# Changing a nanobody's interface with a cupin protein

The starting design was a 124-residue nanobody that sat against a cupin domain-containing protein from Pseudomonadota, mainly through its CDR2 and CDR3 loops. The complexes described here were modelled, and every binding outcome is a prediction drawn from them rather than a measurement.

Target sequence: MEHKTFYQSLMERQAESRQYKGKLLLKKKDIQWHVSPQGKNAAVVDTTSGLSAKTFGMVLTEIPAGAQSGLHKHTFEAVAYVLEGEGYDLIGDERIDWEAGDFFYMPPNVNHRHVNKDPAKPARLLQVEAWPLMIYLGISELVQQEGAGKAPIAK

Starting nanobody: QVKLEESGGGLVQAGGSLRLSCAASERASDDDNIAWFRQAPGAEREFVAVIEWKMNTLYYADSVKGRFTISRDNAKVTVYLQMNNLKREDTAVYFCAVARVGYLATKLEDFKYWGQGTQVTVSS

Here is the predicted structure of the unmutated complex.
């Protein structure tokens, strides 16, 4: 076997990093929803969907009418785009009210929870999260503090 | 196919601490949830804590939150349950179990592989 220089090895490693063998498209009919203490979610960009990225994942979240997601924190930061409905997030000690078309940020290691304000209609979020990067770095952790449930009686 | 062995149970005074271990015969996969359940005499088996392997997601039953900590040793395929500030109502047989589902699992029916259990007795 011919000996490789450092630079030859580096170039080969860069070429290998560009190899992708997953799907380029996930059809909406193939989206897999599940319910857990975290809430009602579908991981749409993740190894489990076959449409995966190396540094970020994407999750669709549905918060049923009159419901709230679980309360949790995690090492990976997240950004949400509100696809449908209106509600609020509890992020640490802050309350952030949102509606369709809004963006909001969930910092690393800060407890957060999504709350649907509408007793009759669901809310839907698209979230982009850095769990693949944190898993690669060996520092992924998520603490589920409370399960999903009914939203508080509010205004 | 997964063989689970619990250890670390015993007799402890109320307010004391105990650490349970669950050794698995196979390396955990990304789909694994490894959990502790417990069963008191005359009661149904109830969820205590779970670790979801891929993201290292931790979740606890309300009755143990703040007192119990689940953790893992990736190198040894071992999951631990550190139990602090033990109360008489924590007396039970504690079971380690594995669920191979793609979500955070807490329901009994999701767990297909079980250890034989270890007795924890909390005296007043």
């Amino acid at each position: 076997m011919e000996h490789k220089t450092f630079y030859q090895s580096l170039m080969e490693r860069q070429a290998e990093s560009r190899q992708y063998k997953g799907k380029l498209l996930l059809k909406k009919k193939d989206i897999q929803w599940h319910v857990s203490p975290q809430g009602k979610n579908a991981a749409v960009v993740d190894t489990t969907s076959g449409l995966s990225a190396k540094t970020f994942g994407m999750v669709l979240t549905e918060i049923p009418a009159g419901a709230q997601s679980g309360l949790h924190k995690h090492t990976f930061e997240a950004v949400a785009y509100v696809l449908e409905g209106e509600g609020y997030d509890l992020i640490g000690d802050e309350r952030i009210d949102w509606e369709a078309g809004d963006f909001f940020y969930m910092p690393p290691n800060v407890n957060h929870r999504h709350v649907n304000k509408d007793p009759a209609k669901p809310a839907r979020l698209l979230q982009v999260e850095a769990w693949p990067l944190m898993i690669y770095l060996g520092i992924s952790e998520l603490v589920q503090q409370e399960g999903a449930g009914k939203a508080p009686i509010a205004k | 196919q997964v063989k689970l062995e619990e250890s670390g149970g015993g007799l402890v005074q109320a307010g004391g601490s105990l650490r349970l271990s669950c050794a698995a015969s196979e390396r955990a996969s990304d789909d694994d949830n490894i959990a502790w359940f417990r069963q008191a005499p005359g009661a149904e088996r109830e969820f205590v804590a779970v670790i979801e392997w891929k993201m290292n997601t931790l979740y606890y039953a309300d009755s143990v939150k703040g007192r119990f900590t689940i953790s893992r040793d990736n190198a040894k395929v071992t999951v631990y349950l550190q139990m602090n500030n033990l109360k008489r109502e924590d007396t039970a047989v504690y079971f380690c179990a594995v669920a191979r589902v793609g979500y955070l699992a807490t329901k009994l029916e999701d767990f297909k592989y079980w250890g034989q259990g270890t007795q924890v007795t909390v005296s007043s």

Residues are numbered sequentially along each chain, not by an antibody scheme.

CDR2 ran alongside a target strand, with binder Asn56 and Leu58 making backbone hydrogen bonds to target Leu142, and Leu58 also to Gln144. Nearby, binder Lys54 formed a salt bridge with target Asp46, and binder Met55 rested on target Trp131. The binder's Tyr59, Leu104 and Thr106 gathered around Pro37 in a target loop, while its Tyr103 lay against target His34.

A script chose the changes. Each candidate was built on the best design so far, called the baseline, and compared with it.

## Y59W + L104R

With Y59W + L104R, predicted affinity was far lower. Binder Tyr59 in CDR2 had touched target Pro37, Gln144, Glu146 and Gly147, while Leu104 in CDR3 had met target Pro37, Gln38 and Gln144. The candidate could not be placed reliably. A larger ring and a new charge may have disrupted this shared patch, though their effects could not be separated.

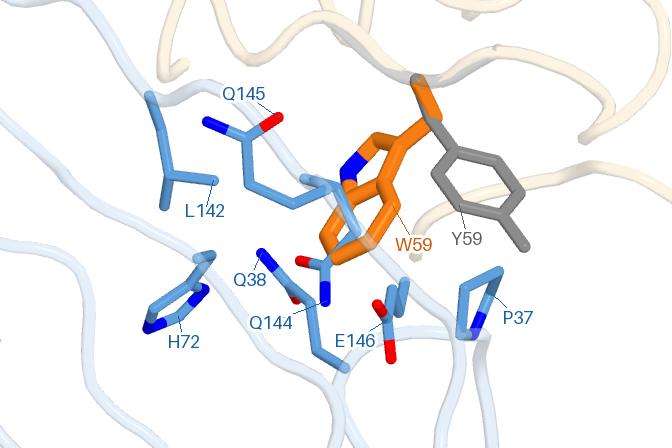
Y59W laid onto the baseline pose near target Pro37, Gln144 and Glu146, with the old side chain gray, the new one orange and target residues blue. These views use one predicted model apiece and draw its polar contacts as dashes; the text goes by what most predictions agree on, which may be fewer bonds.

## L58I + Y59A

L58I + Y59A was predicted to weaken binding greatly, and no convincing complex emerged. Alanine removed the binder ring that had covered target Pro37. Isoleucine kept the backbone groups that had paired with the target strand, but its branch close to the main chain might have altered the fit.

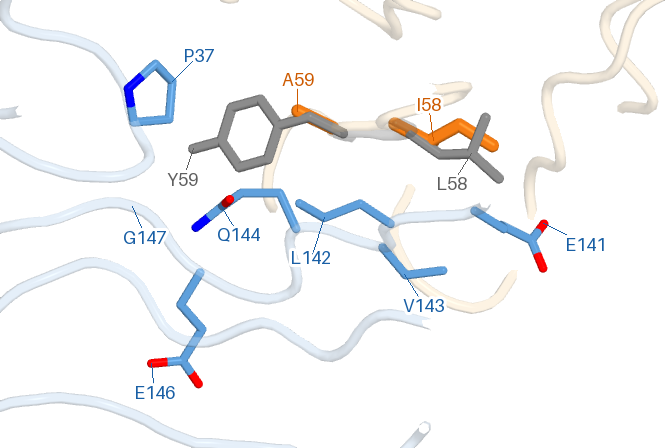
L58I + Y59A overlaid on the baseline pose, beside target Pro37, Leu142 and Gln144.

## L58M + Y59R

The candidate carrying L58M + Y59R was expected to be a much weaker binder. Both CDR2 positions received long, flexible side chains, and no dependable arrangement replaced the old contacts. Arginine may have been a poor substitute for an aromatic face against target Pro37, although methionine could also have contributed.

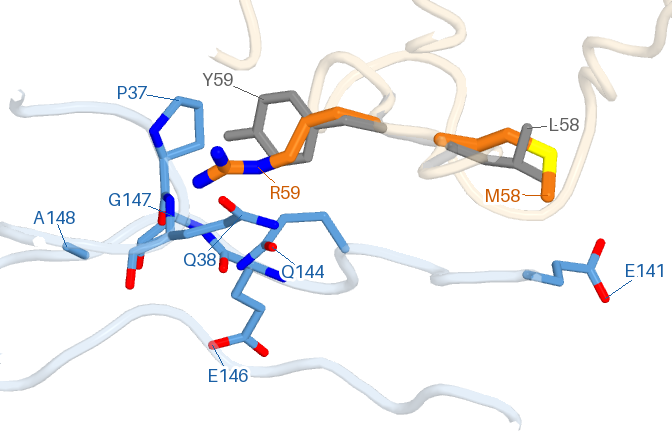
L58M + Y59R placed on the baseline pose, near target Pro37, Gln144 and Glu146.

## N56V

N56V was predicted to strengthen binding and became the baseline. Valine retained this CDR2 position's backbone hydrogen bond with target Leu142 and added contact with target Ser140. It generally favors an extended backbone, so it may have supported the strand pairing while supplying a little more packing.

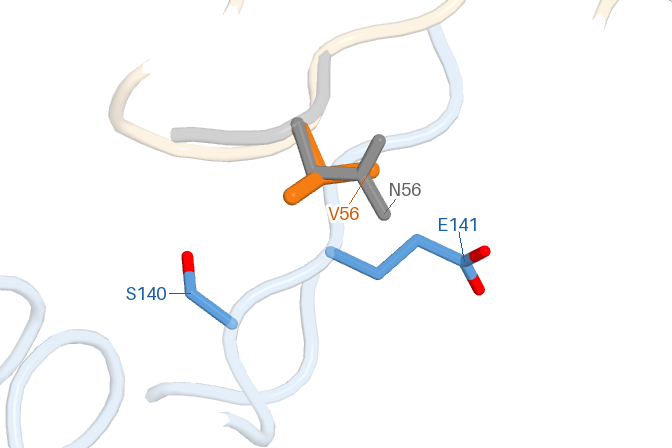
N56V beside target Ser140 and Glu141.

## V56H + G102S

The modelled interface improved with V56H + G102S, and both changes were carried forward. Binder His56 kept the backbone bond to target Leu142 but leaned on Glu141 instead of Ser140. In CDR3, Gly102 had lacked any consistent partner, whereas serine hydrogen-bonded to target His34 and touched Thr48. The new hydroxyl, the polar ring beside a glutamate, or both could explain the gain.

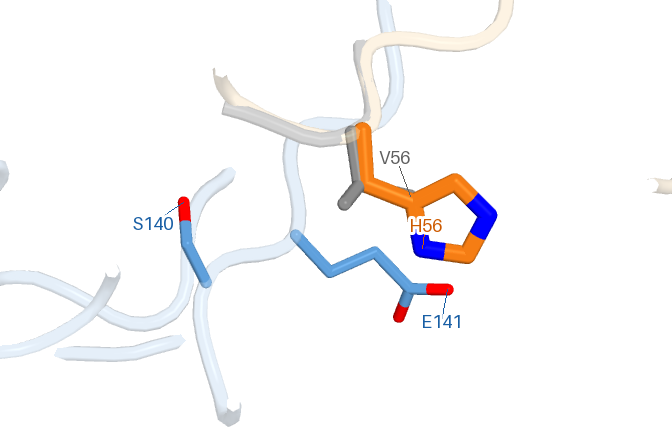
V56H next to target Ser140 and Glu141.

## Y59W

On its own, Y59W gave a far lower predicted affinity. In this baseline, binder Tyr59 touched target Pro37 and Gln144, and tryptophan reached Glu146 and Gly147 as well.

Elsewhere in CDR2, however, Met55 lost its hydrogen bonds to target Ser140 and Glu141, and took over from binder His56 as a backbone partner of target Leu142. The bulkier ring seems to have shifted the strand pairing, at a cost its wider contact did not repay.

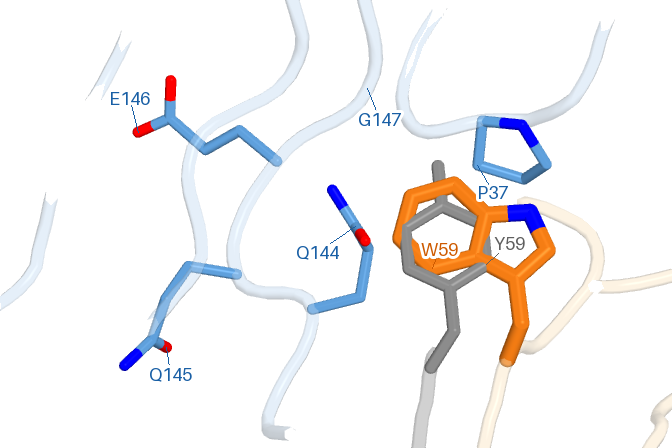
Y59W among target Pro37, Gln144, Glu146 and Gly147.

## M55R + Y59D

The modelled interface deteriorated sharply with M55R + Y59D, leaving the nanobody's position uncertain. Binder Met55 had nestled against target Phe76 and Trp131, and binder Tyr59 against Pro37 and Gln144. Both changes put charge where uncharged side chains had packed, which probably made those surfaces costlier to bury.

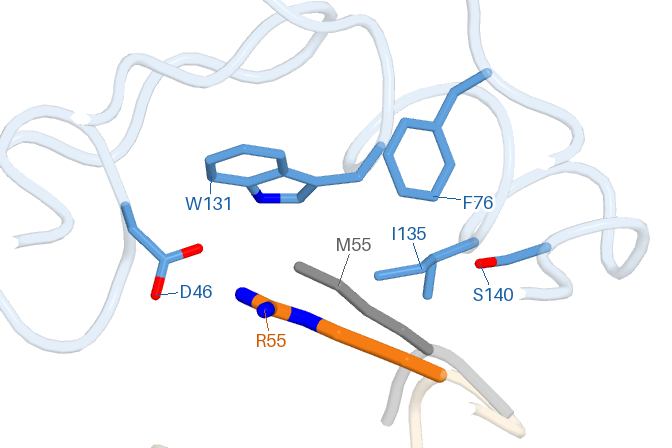
M55R superimposed on the baseline pose, near target Phe76, Trp131 and Ile135.

## Y103E

Y103E was expected to make a much weaker binder. The CDR3 tyrosine had lain against target His34, and with glutamate there was no trustworthy pose. An acid can pair with histidine, but this result suggests that the broad aromatic surface suited the site better.

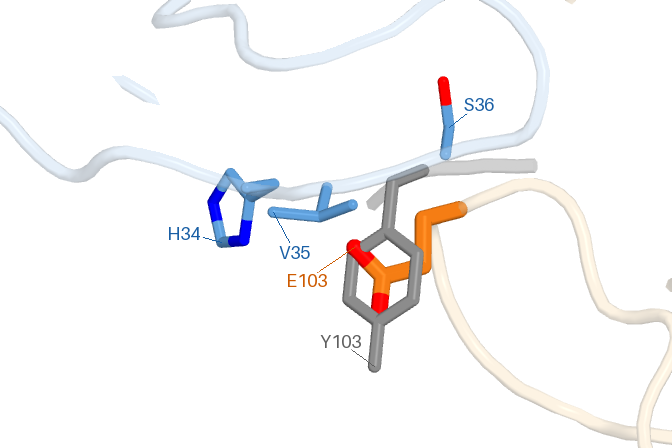
Y103E by target His34, Val35 and Ser36.

## M55H

Predicted affinity was far lower with M55H, and the new contacts could not be established. Binder Met55 had touched target Phe76 and Trp131 while hydrogen-bonding to Ser140 and Glu141. A rigid, polar histidine probably could not mold itself to the aromatic patch as flexible, nonpolar methionine had.

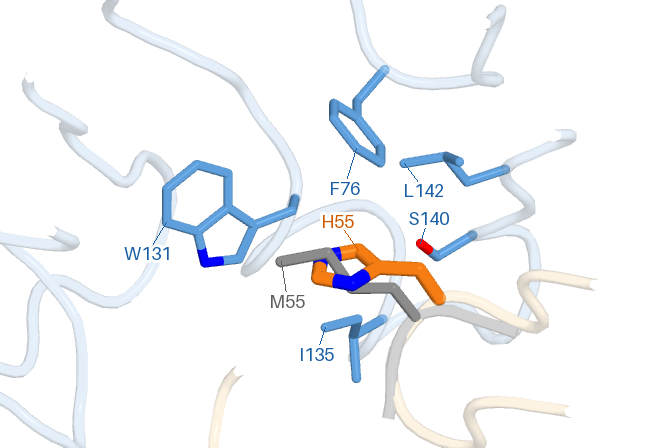
M55H near target Phe76, Trp131 and Ser140.

## L58I + Y103H

L58I + Y103H was predicted to weaken binding severely. The pair altered both the CDR2 residue bonded to target Leu142 and Gln144 and the CDR3 ring on target His34. Histidine offered a smaller, more polar ring, but without a credible complex the loss could not be assigned to either change.

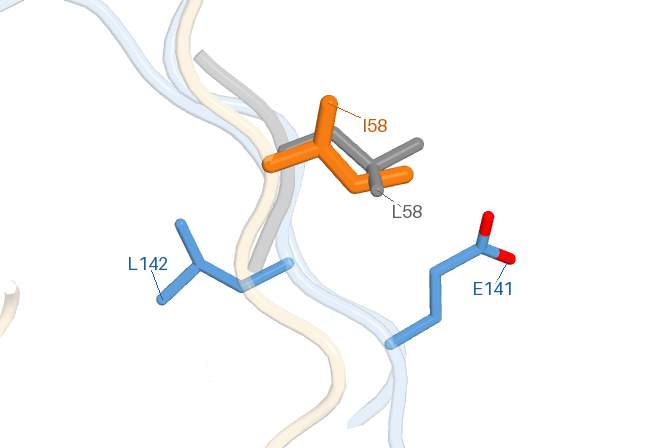
L58I alongside target Glu141 and Leu142.

## Y103D + L104V

With Y103D + L104V, the modelled interface deteriorated greatly and no clear binding mode remained. These CDR3 neighbors had covered target His34, Pro37, Gln38 and Gln144. Both replacements were shorter, and aspartate was also charged, so they may have left the target loop poorly covered.

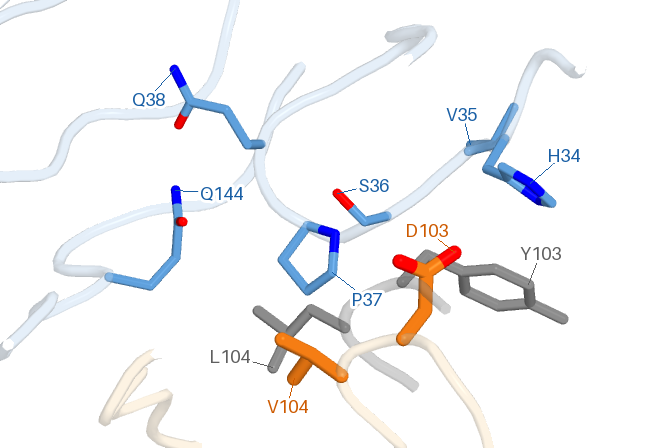
Y103D + L104V with target His34, Pro37, Gln38 and Gln144.

## Y59S

The Y59S candidate was expected to be a far weaker binder, and its placement was unresolved. Serine kept a hydroxyl but lost the ring that had met target Pro37 and Gln144. Together with the tryptophan result, this suggests that binder position 59 needed a ring of about tyrosine's size.

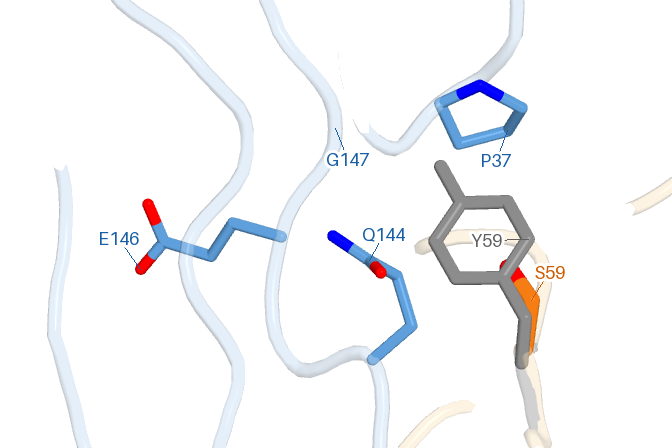
Y59S laid onto the baseline pose, near target Pro37 and Gln144.

## K54Y + M55Y

K54Y + M55Y lowered predicted affinity by a wide margin. Binder Lys54 had paired with target Asp46 and touched Ile135, and tyrosine could not supply its positive charge. The other new tyrosine may have crowded target Phe76 and Trp131, though there was no reliable structure to confirm it.

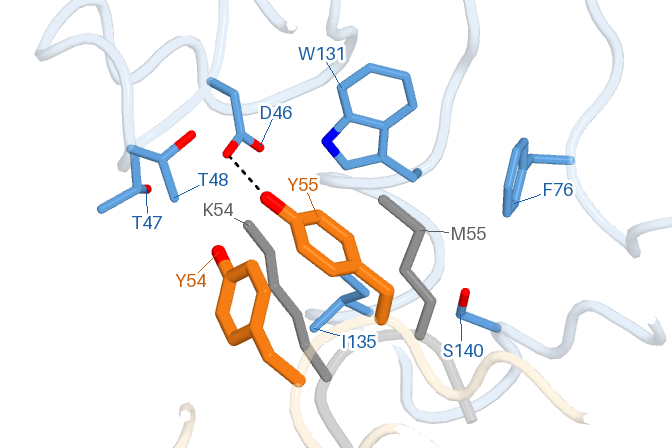
K54Y + M55Y near target Asp46, Phe76, Trp131 and Ile135.

## T57S + L58M

T57S + L58M was predicted to weaken binding substantially, with no settled pose. Binder Thr57 had rested on target Leu142, next to the backbone bonds made by binder Leu58. Losing threonine's methyl group and gaining a more flexible neighbor might have loosened this stretch, but the contacts do not fully explain so large a loss.

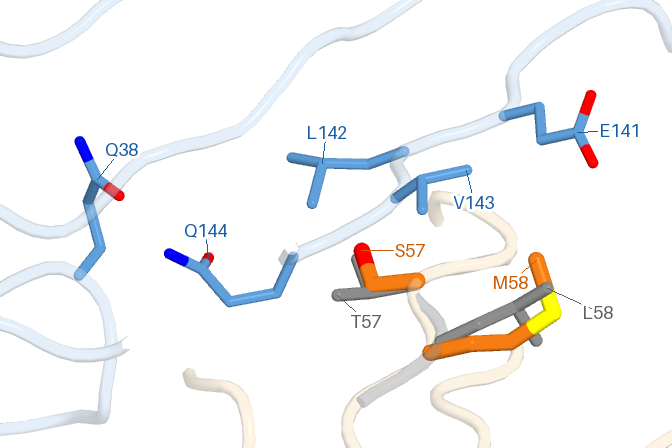
T57S + L58M along target Leu142, Val143 and Gln144.

## T106L

The modelled interface deteriorated markedly with T106L. Threonine in CDR3 had touched target Pro37, whereas the leucine candidate could not be positioned with confidence. With binder Tyr59 and Leu104 already around that proline, there may have been no room for a larger side chain.

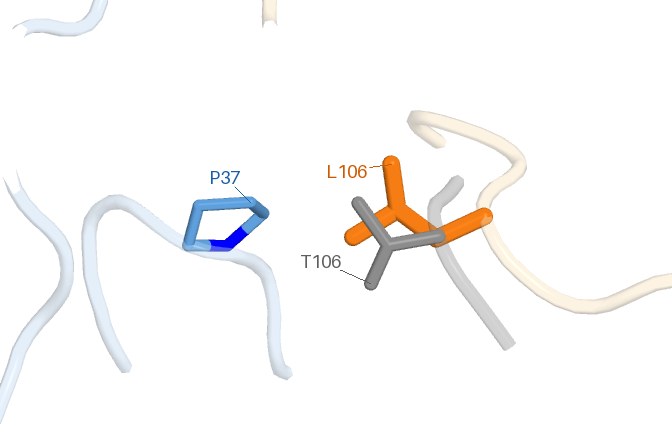
T106L beside target Pro37.

## K54R + T106A

Predicted affinity was higher with K54R + T106A, which became the baseline. Binder Arg54 kept the salt bridge to target Asp46 but gave up the contact with Ile135, and binder Ala106 still touched target Pro37. The backbone bond between binder Met55 and target Glu141 was lost.

These contacts alone do not explain the gain. Arginine may have met the aspartate with better geometry, or alanine may have eased crowding at the proline, but neither was tried alone.

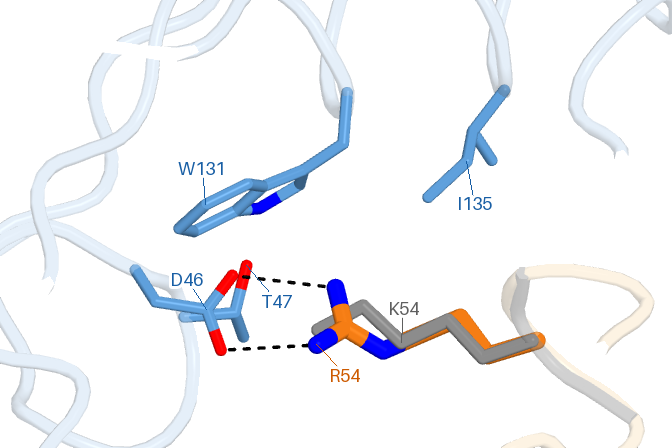
K54R with target Asp46, Trp131 and Ile135.

## M55H + H56F

M55H + H56F was expected to yield a much weaker binder, and its geometry remained uncertain. Binder Met55 had contacted target Trp131 and Ser140, while binder His56 had paired with the backbone of Leu142. M55H had already been damaging alone, so it could account for the result, leaving the effect of phenylalanine unknown.

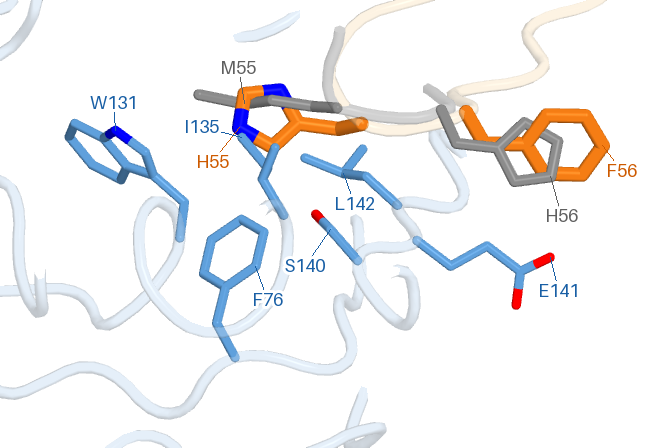
M55H + H56F near target Trp131, Ser140, Glu141 and Leu142.

## The overall best: K54R + N56H + G102S + T106A

The best design carried K54R + N56H + G102S + T106A, and its predicted affinity was far higher than that of the start.

Final nanobody: QVKLEESGGGLVQAGGSLRLSCAASERASDDDNIAWFRQAPGAEREFVAVIEWRMHTLYYADSVKGRFTISRDNAKVTVYLQMNNLKREDTAVYFCAVARVSYLAAKLEDFKYWGQGTQVTVSS

Its interface was modelled with moderate confidence and preserved the original layout, including a hydrogen bond from framework Lys65 to the backbone of target Gln145. Some contacts seen along the way were no longer evident, including those of binder Ser102 and the packing of binder His56 against target Glu141, so their importance is uncertain.

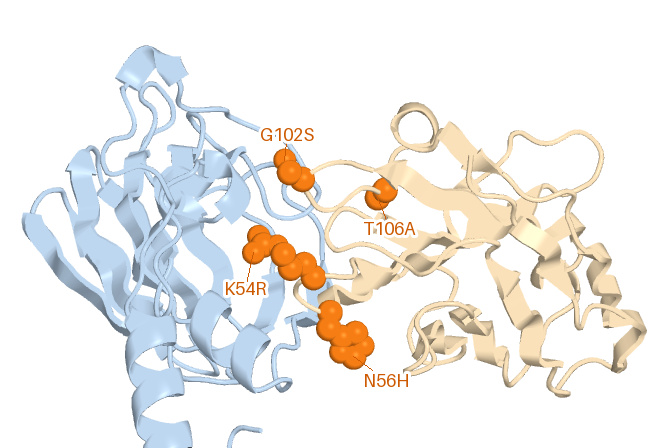
The whole final complex, with the target pale blue, the binder pale orange and side chains that differ from the start as orange spheres.

## What this target wants from a binder

The predictions favor a CDR2 whose positions 56 to 58 lie along the target strand and pair with the backbone of Leu142 and Gln144. Binder position 56 allows some variety, with valine and histidine both appearing in improved designs, while Thr57 and Leu58 are safest kept. Beside that stretch, they favor a positive side chain at binder position 54 for target Asp46, and a flexible, nonpolar methionine at 55 for target Trp131.

Around target Pro37, the favored binder residues are tyrosine at 59, leucine at 104 and something small at 106. Tyrosine at 103 suits target His34, and serine is accommodated at binder position 102.

The clearest things to avoid come from single changes: a much smaller or larger side chain at 59, histidine at 55, an acid at 103 and extra bulk at 106. The preferences at 54, 57, 58, 102 and 104 rest on paired changes and are less certain. Added contact is not predicted to help when it comes with disrupted backbone pairing.